Q: The target is a putative phage-related integrase from Bacillota, possibly a single domain of it.

Target sequence: MQIKNSTKLLLKYDVYARLLKDYLSLDEFNNLSPLTISSRRLTIVSFMNYLGDNGVASIYNCNQKNVTNYLISICNLASSTISGRTFILRHFFNYLYNASYIMYSGNEFYHFIHLMKLDG

Starting nanobody, numbered sequentially along the chain: EVQLVESGGGLVRAGGSLRLSCAASLRLDDPNVKLAGWFRQDPGKEREFVAAIDLSNGVTSYPDSVKGRFTISKDNARNAVYLQMNNLKPEDTAVYYCAVIYRDPVTGSATRYWGQGTQVTVSS

Here is the predicted structure of the unmutated complex.
């Protein structure tokens, strides 16, 4: 079933387009529902737009502070939404490490995000 | 084949300084060479991230354990990456490894290259 309307959040910064495509094309996504994939896309695009809006012009410059500040920027959303986005971002940062976009493991980001008590 | 060669390690007293060098066989000013970094490893422990630099714009990052004491830099003329280590502590004793990330612009595939390591020993 195709998505009927244009509720997709648009990616504002072309620099992230290939990375977004590569992440959403991971083999593990073949076992996920369209709703789960759509939710992950929404989160990643929201984060990528946040990075661009805040002068982070390359994923290679992304750090823990960027993630913390993003989560603060959405702190008015429902607790379940924040928890879901935190989980997705943890998964994304593990991907970034494994795909050699960042030098340190997603476990370091996970510990930091977990200490903020936003990912459960 | 890409080679990274570390040098500048040695024995130093606590409070001292060392500068590590990483000479690269690939051009560090190539826009496809994205990051350079330093890691360290004690025997029997997992490798620890120490420093990274985005080779396109010079943005650096460090863990709290070394922030303010260590500085990563690049020298395009010498095609090298450096780690300046100040106020060294016995806890900084480790083998230090240089790493570089290259990303193929056609396939999007990345390769993480490692050097052989150089020993740093800090005596109390």
């Amino acid at each position: 079933m195709q998505i009927k309307n244009s509720t997709k959040l648009l990616l504002k910064y072309d620099v992230y387009a290939r990375l977004l495509k590569d992440y959403l094309s991971l083999d593990e996504f073949n076992n996920l529902s369209p709703l789960t994939i759509s939710s992950r896309r929404l989160t990643i695009v929201s984060f990528m737009n946040y990075l661009g809006d805040n002068g982070v012009a390359s994923i290679y410059n992304c750090n823990q502070k960027n993630v913390t500040n993003y989560l603060i920027s959405i702190c008015n959303l429902a607790s379940s939404t924040i928890s879901g986005r935190t989980f997705i971002l943890r998964h994304f940062f593990n991907y970034l490490y494994n795909a050699s976009y960042i030098m340190y493991s997603g476990n370091e980001f996970y510990h930091f995000i977990h200490l903020m008590k936003l990912d459960g | 084949e890409v080679q990274l060669v570390e040098s500048g390690g040695g024995l130093v007293r606590a409070g001292g300084s060392l500068r590590l060098s990483c000479a690269a066989s690939l051009r560090l000013d190539d826009p496809n060479v994205k990051l350079a970094g330093w890691f360290r490893q004690d025997p029997g422990k997992e490798r620890e991230f120490v420093a990274a630099i985005d080779l396109s714009n010079g943005v650096t990052s460090y863990p709290d354990s070394v922030k303010g004491r260590f500085t990563i830099s690049k020298d395009n003329a010498r095609n090298a990456v450096y780690l300046q280590m100040n106020n060294l502590k016995p806890e900084d004793t480790a083998v230090y490894y240089c790493a570089v990330i290259y990303r193929d612009p056609v396939t999007g595939s990345a390769t993480r290259y490692w050097g052989q390591g150089t020993q740093v020993t800090v005596s109390s």

A: Every structure and binding outcome here is a computer prediction, not a measurement.

Q: What does I101R do in the binder's CDR3?

A: The variant is predicted to bind more weakly than the starting design. It trades a hydrophobic side chain for a long, positively charged one. Neither design settles into a reliable pose, so contacts cannot explain the difference. I101 stays.

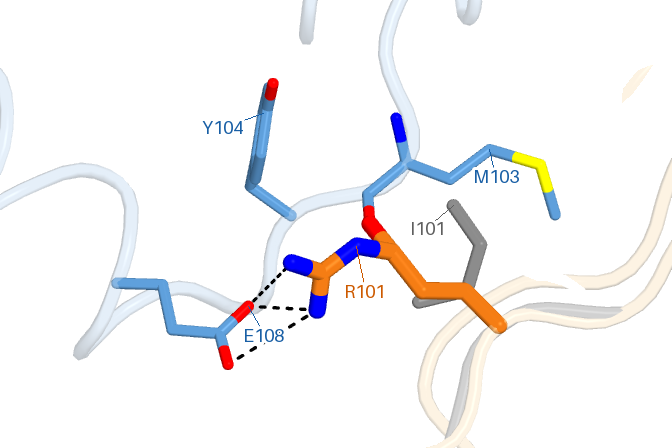
I101R with the earlier binder superimposed on the new pose, showing the old side chain in gray, the new one in orange and target M103, Y104 and E108 in blue. Throughout, dashed lines are the polar contacts of just the one model drawn; the discussion ignores those that don't recur across predictions.

Q: What about P105W, in the same loop?

A: Predicted binding is about the same. Tryptophan offers a large surface for packing, but here it finds no lasting contact with the target. The starting sequence remains the best design so far.

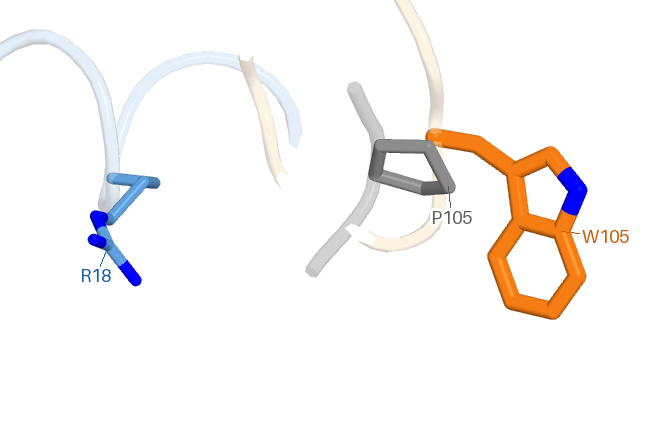
P105W, shown with target R18.

Q: And I101K?

A: With lysine, the binder is predicted to bind more weakly, so it is not kept. Again there is no dependable pose to interpret, though the results for arginine and lysine together suggest that a long, charged side chain suits this position poorly.

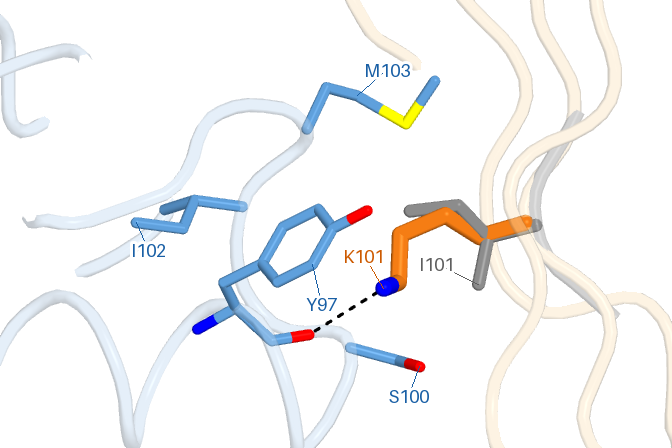
I101K with target Y97, S100, I102 and M103, the earlier binder superimposed on the new pose.

Q: How does S109Y in CDR3 fare?

A: It is predicted to bind more tightly and becomes the best design so far. Tyrosine adds an aromatic ring and carries its hydroxyl farther out than serine does. Yet it has no consistent partner on the target at this stage, so its contacts leave the gain unexplained.

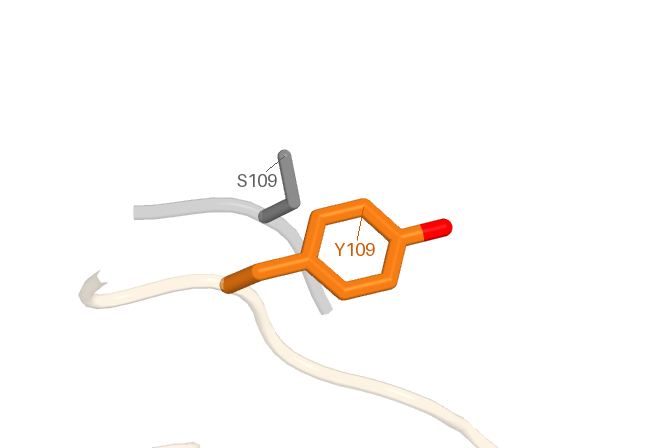
S109Y, with no target residue near enough to be drawn.

Q: What happens with R103M, also in CDR3?

A: This variant is predicted to bind more tightly, and the substitution is carried forward alongside S109Y. The arginine packs against target Y60 and Y101 and hydrogen bonds to both, whereas methionine keeps only the packing on Y60. Elsewhere, binder S56 gains a hydrogen bond to target N61, and binder I101 and A110 come to rest against target Y60 as binder L35 leaves it. A smaller, uncharged side chain may let the loops settle better around that tyrosine, outweighing the lost hydrogen bonds.

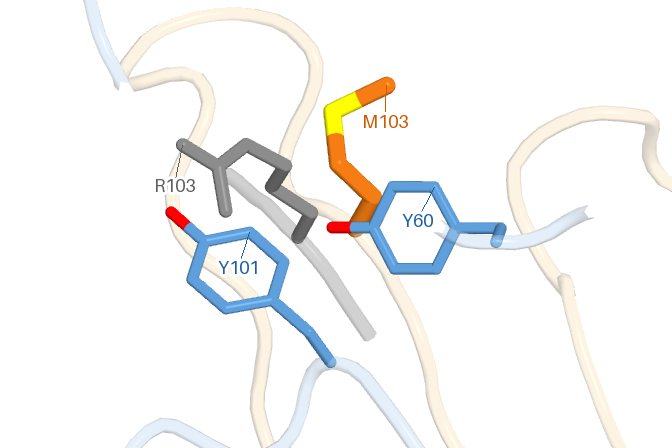
R103M beside target Y60 and Y101.

Q: What is the effect of A110Y in CDR3?

A: The binder is predicted to bind far more weakly, so the alanine stays. Its methyl group sits against target Y60 and S100, and with tyrosine there the complex has no reliable pose. The space probably cannot hold so large a side chain.

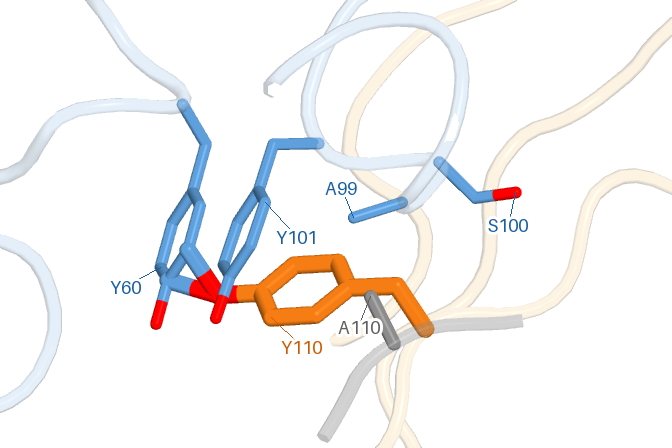
A110Y with target Y60, A99, S100 and Y101.

Q: What about K34G in CDR1?

A: Glycine is set aside, as this variant is predicted to bind much more weakly. The binder's lysine lies against target Y60, a reminder that its long carbon chain can serve as a packing surface. Glycine removes that surface and loosens the backbone, and either change could explain why the pose becomes uncertain.

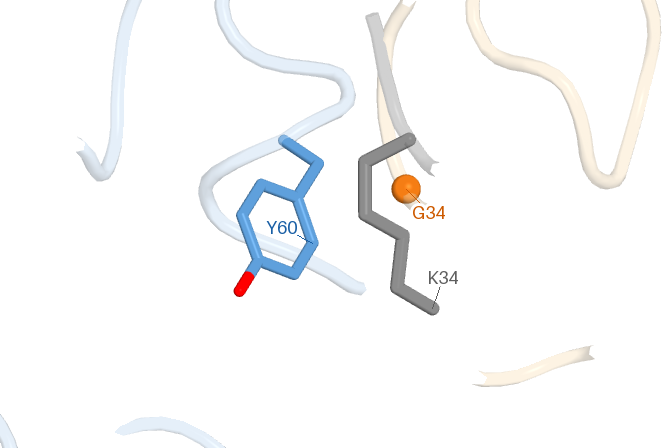
K34G next to target Y60.

Q: And A99V, at the base of the binder's CDR3?

A: It is predicted to bind far more weakly than the best design so far and is dropped. Binder A99 touches target M103, while the valine variant has no well-defined pose. Valine is also hydrophobic, so the likely problem is crowding from its extra methyl groups.

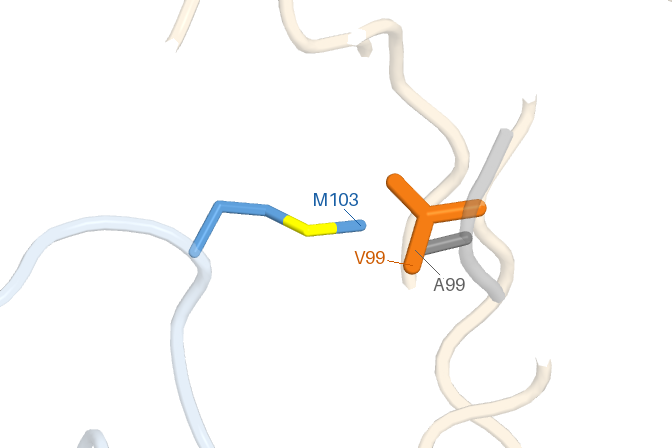
Binder A99V beside target M103.

Q: How does L35M in CDR1 turn out?

A: The variant is predicted to bind much more weakly, and leucine is retained. Binder L35 nestles against target I102 and M103, but with methionine no convincing pose emerges. The two side chains are similar in size and both nonpolar, which suggests that leucine's branched shape matters.

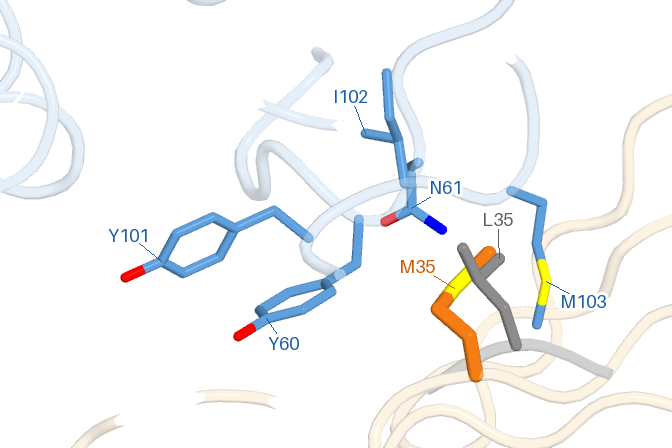
L35M with target Y60, N61, Y101, I102 and M103.

Q: What does G108P do in CDR3?

A: With proline here, the binder is predicted to bind far more weakly, so glycine stays. The glycine only grazes target R18 and Y60, and those slight contacts hardly explain why the variant lacks a reliable pose. Proline restricts backbone angles and has no amide hydrogen, so it may distort the loop.

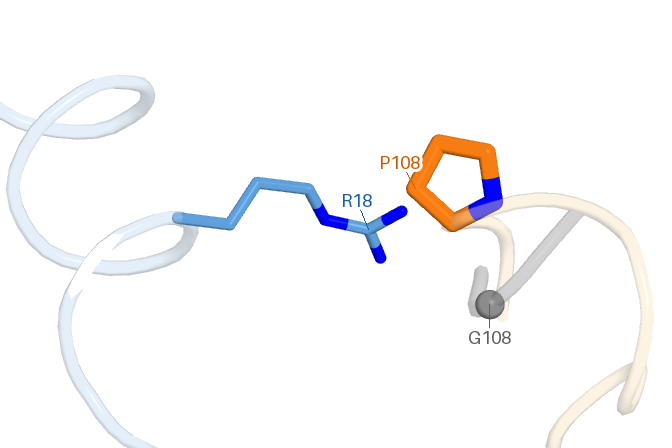
G108P near target R18, with the variant superimposed on the earlier design's pose.

Q: What about I101V?

A: This one is predicted to bind much more weakly and is not adopted. In the best design so far, binder I101 reaches target Y60, S100, I102 and M103. Valine is just one carbon smaller, yet the pose becomes uncertain. Taken with the earlier arginine and lysine variants, this suggests the site needs a nonpolar side chain large enough to fill it.

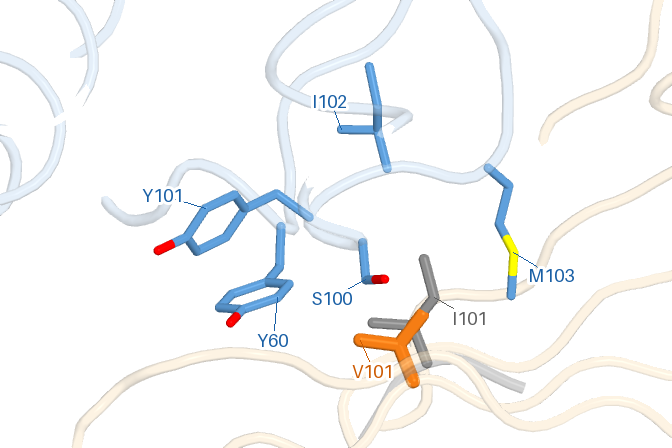
I101V among target Y60, S100, Y101, I102 and M103.

Q: And L35Y?

A: The tyrosine variant is predicted to bind far more weakly, so leucine stays again. Its packing against target I102 and M103 gives way to a complex with no dependable pose. Since neither a flexible methionine nor a bulky ring stands in for leucine, a close match of shape seems to be needed.

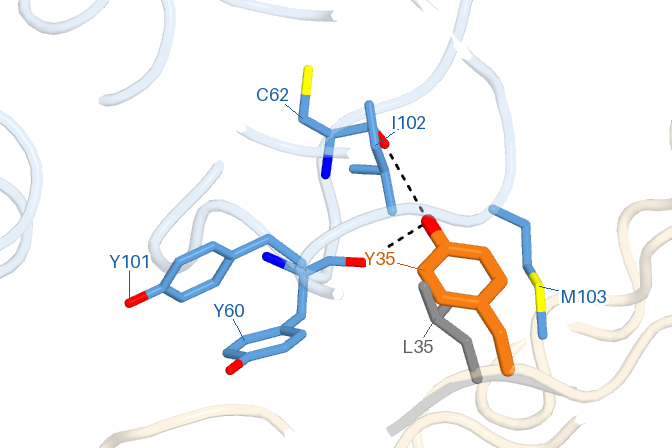
L35Y with target Y60, C62, Y101, I102 and M103.

Q: What comes of R112W in CDR3?

A: It is predicted to bind much more weakly and is discarded. The arginine hydrogen bonds to the backbone of target Y97 and I102 and lies against Y97 and S100, while its own backbone bonds to S100. With tryptophan, the pose is no longer reliable. A rigid ring system probably cannot reproduce the reach and hydrogen bonding of arginine's guanidinium group.

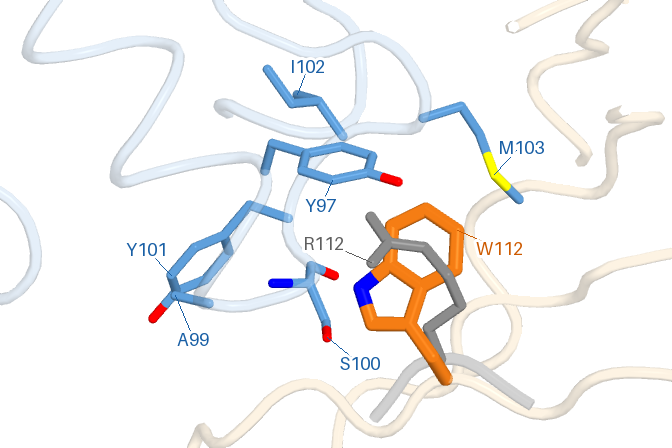
R112W with target Y97, A99, S100, Y101, I102 and M103, the variant superimposed on the earlier design's pose.

Q: How does A110P fare?

A: This variant is predicted to bind far more tightly, making it the best design so far, with S109Y/R103M/A110P. Proline keeps alanine's packing on target Y60 and S100 and extends it to target Y101. Next door, binder Y109 gains a hydrogen bond to target D22. The compact ring plausibly fills a space too small for tyrosine, while stiffening the loop in a shape that presents Y109 to the aspartate.

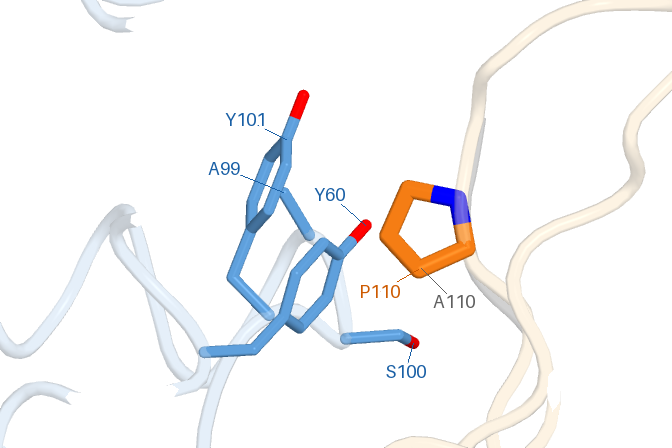
A110P with target Y60, A99, S100 and Y101.

Q: What if that position then changes again, with P110S?

A: With serine the binder is predicted to bind more weakly, so proline stays. Serine still touches target Y60 and S100 and even adds a hydrogen bond to Y60. However, the packing on target Y101 disappears, as does the bond from binder Y109 to target D22. Proline's fit and rigidity appear to be worth more than the new polar contact.

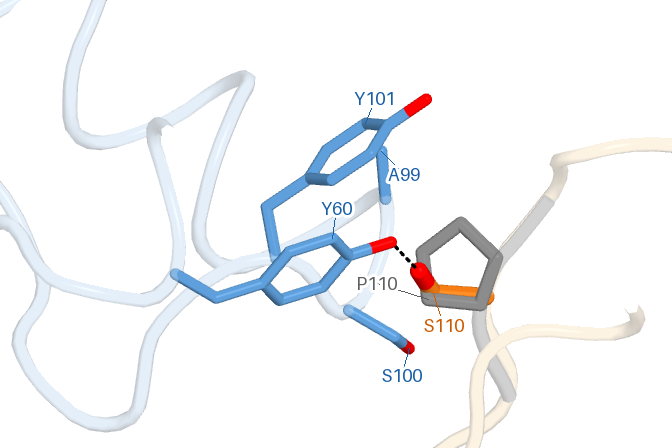
P110S with target Y60, A99, S100 and Y101.

Q: And G108R?

A: Predicted binding is essentially unchanged, and glycine is kept. In the best design so far, binder G108 hydrogen bonds through its backbone to target R18. Arginine preserves that bond and adds no steady contact of its own. Together with the proline result, this suggests that the backbone matters more here than the side chain.

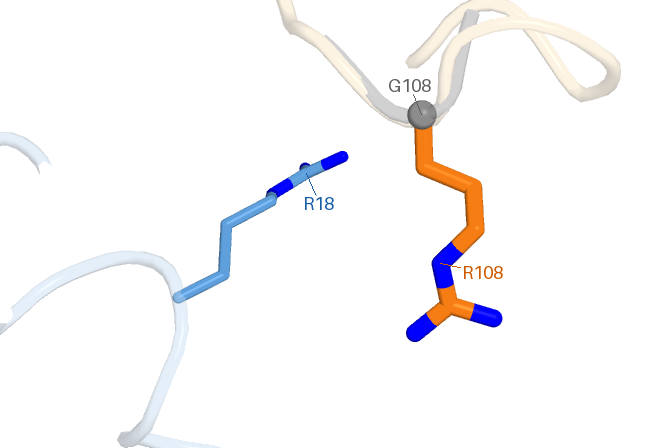
G108R beside target R18.

Q: Which design comes out best overall?

A: The one carrying R103M/S109Y/A110P, all in CDR3. It is predicted to bind far more tightly than the starting nanobody and, unlike it, has a confidently modelled interface.

Final sequence: EVQLVESGGGLVRAGGSLRLSCAASLRLDDPNVKLAGWFRQDPGKEREFVAAIDLSNGVTSYPDSVKGRFTISKDNARNAVYLQMNNLKPEDTAVYYCAVIYMDPVTGYPTRYWGQGTQVTVSS

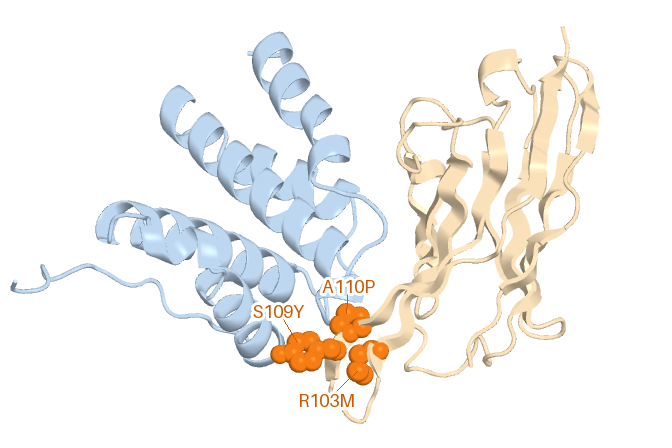
The whole final complex, with the target in pale blue, the binder in pale orange and the side chains that differ from the start as orange spheres.

Q: What does this target want from a binder?

A: The predictions favor closely fitted, largely nonpolar packing around target Y60 and M103. Target Y60 is met by the binder's K34, I101, M103 and P110. Target M103 is enclosed by the binder's L35, A52, A99 and I101 and by framework F39 and F49. Those phenylalanines extend the interface, F39 to target Y97 and F49 to target Y104 and E108. The preferred binder side chains are lysine at 34, leucine at 35, a small alanine at 99, isoleucine at 101, methionine over arginine at 103 and a compact, rigid proline at 110.

Hydrogen bonds complete the modelled interface. Binder R112 reaches the backbone of target Y97 and I102, and D54 and S56 in CDR2 engage target N61, though these CDR2 residues are not varied. The backbones of binder T107 and G108 bond to target R18, while binder Y109 lies against R18 and bonds to target D22.

In the binder, the predictions argue against extra bulk at 99, a large ring at 35, 110 or 112, positive charge at 101, glycine at 34 and proline at 108. Even the conservative L35M and I101V carry large predicted costs, so matching shape appears to matter as much as matching chemistry. Large side chains that find no partner, such as tryptophan at 105 or arginine at 108, bring no predicted gain, although tyrosine at 109 shows that a substitution can be favored before any steady contact appears.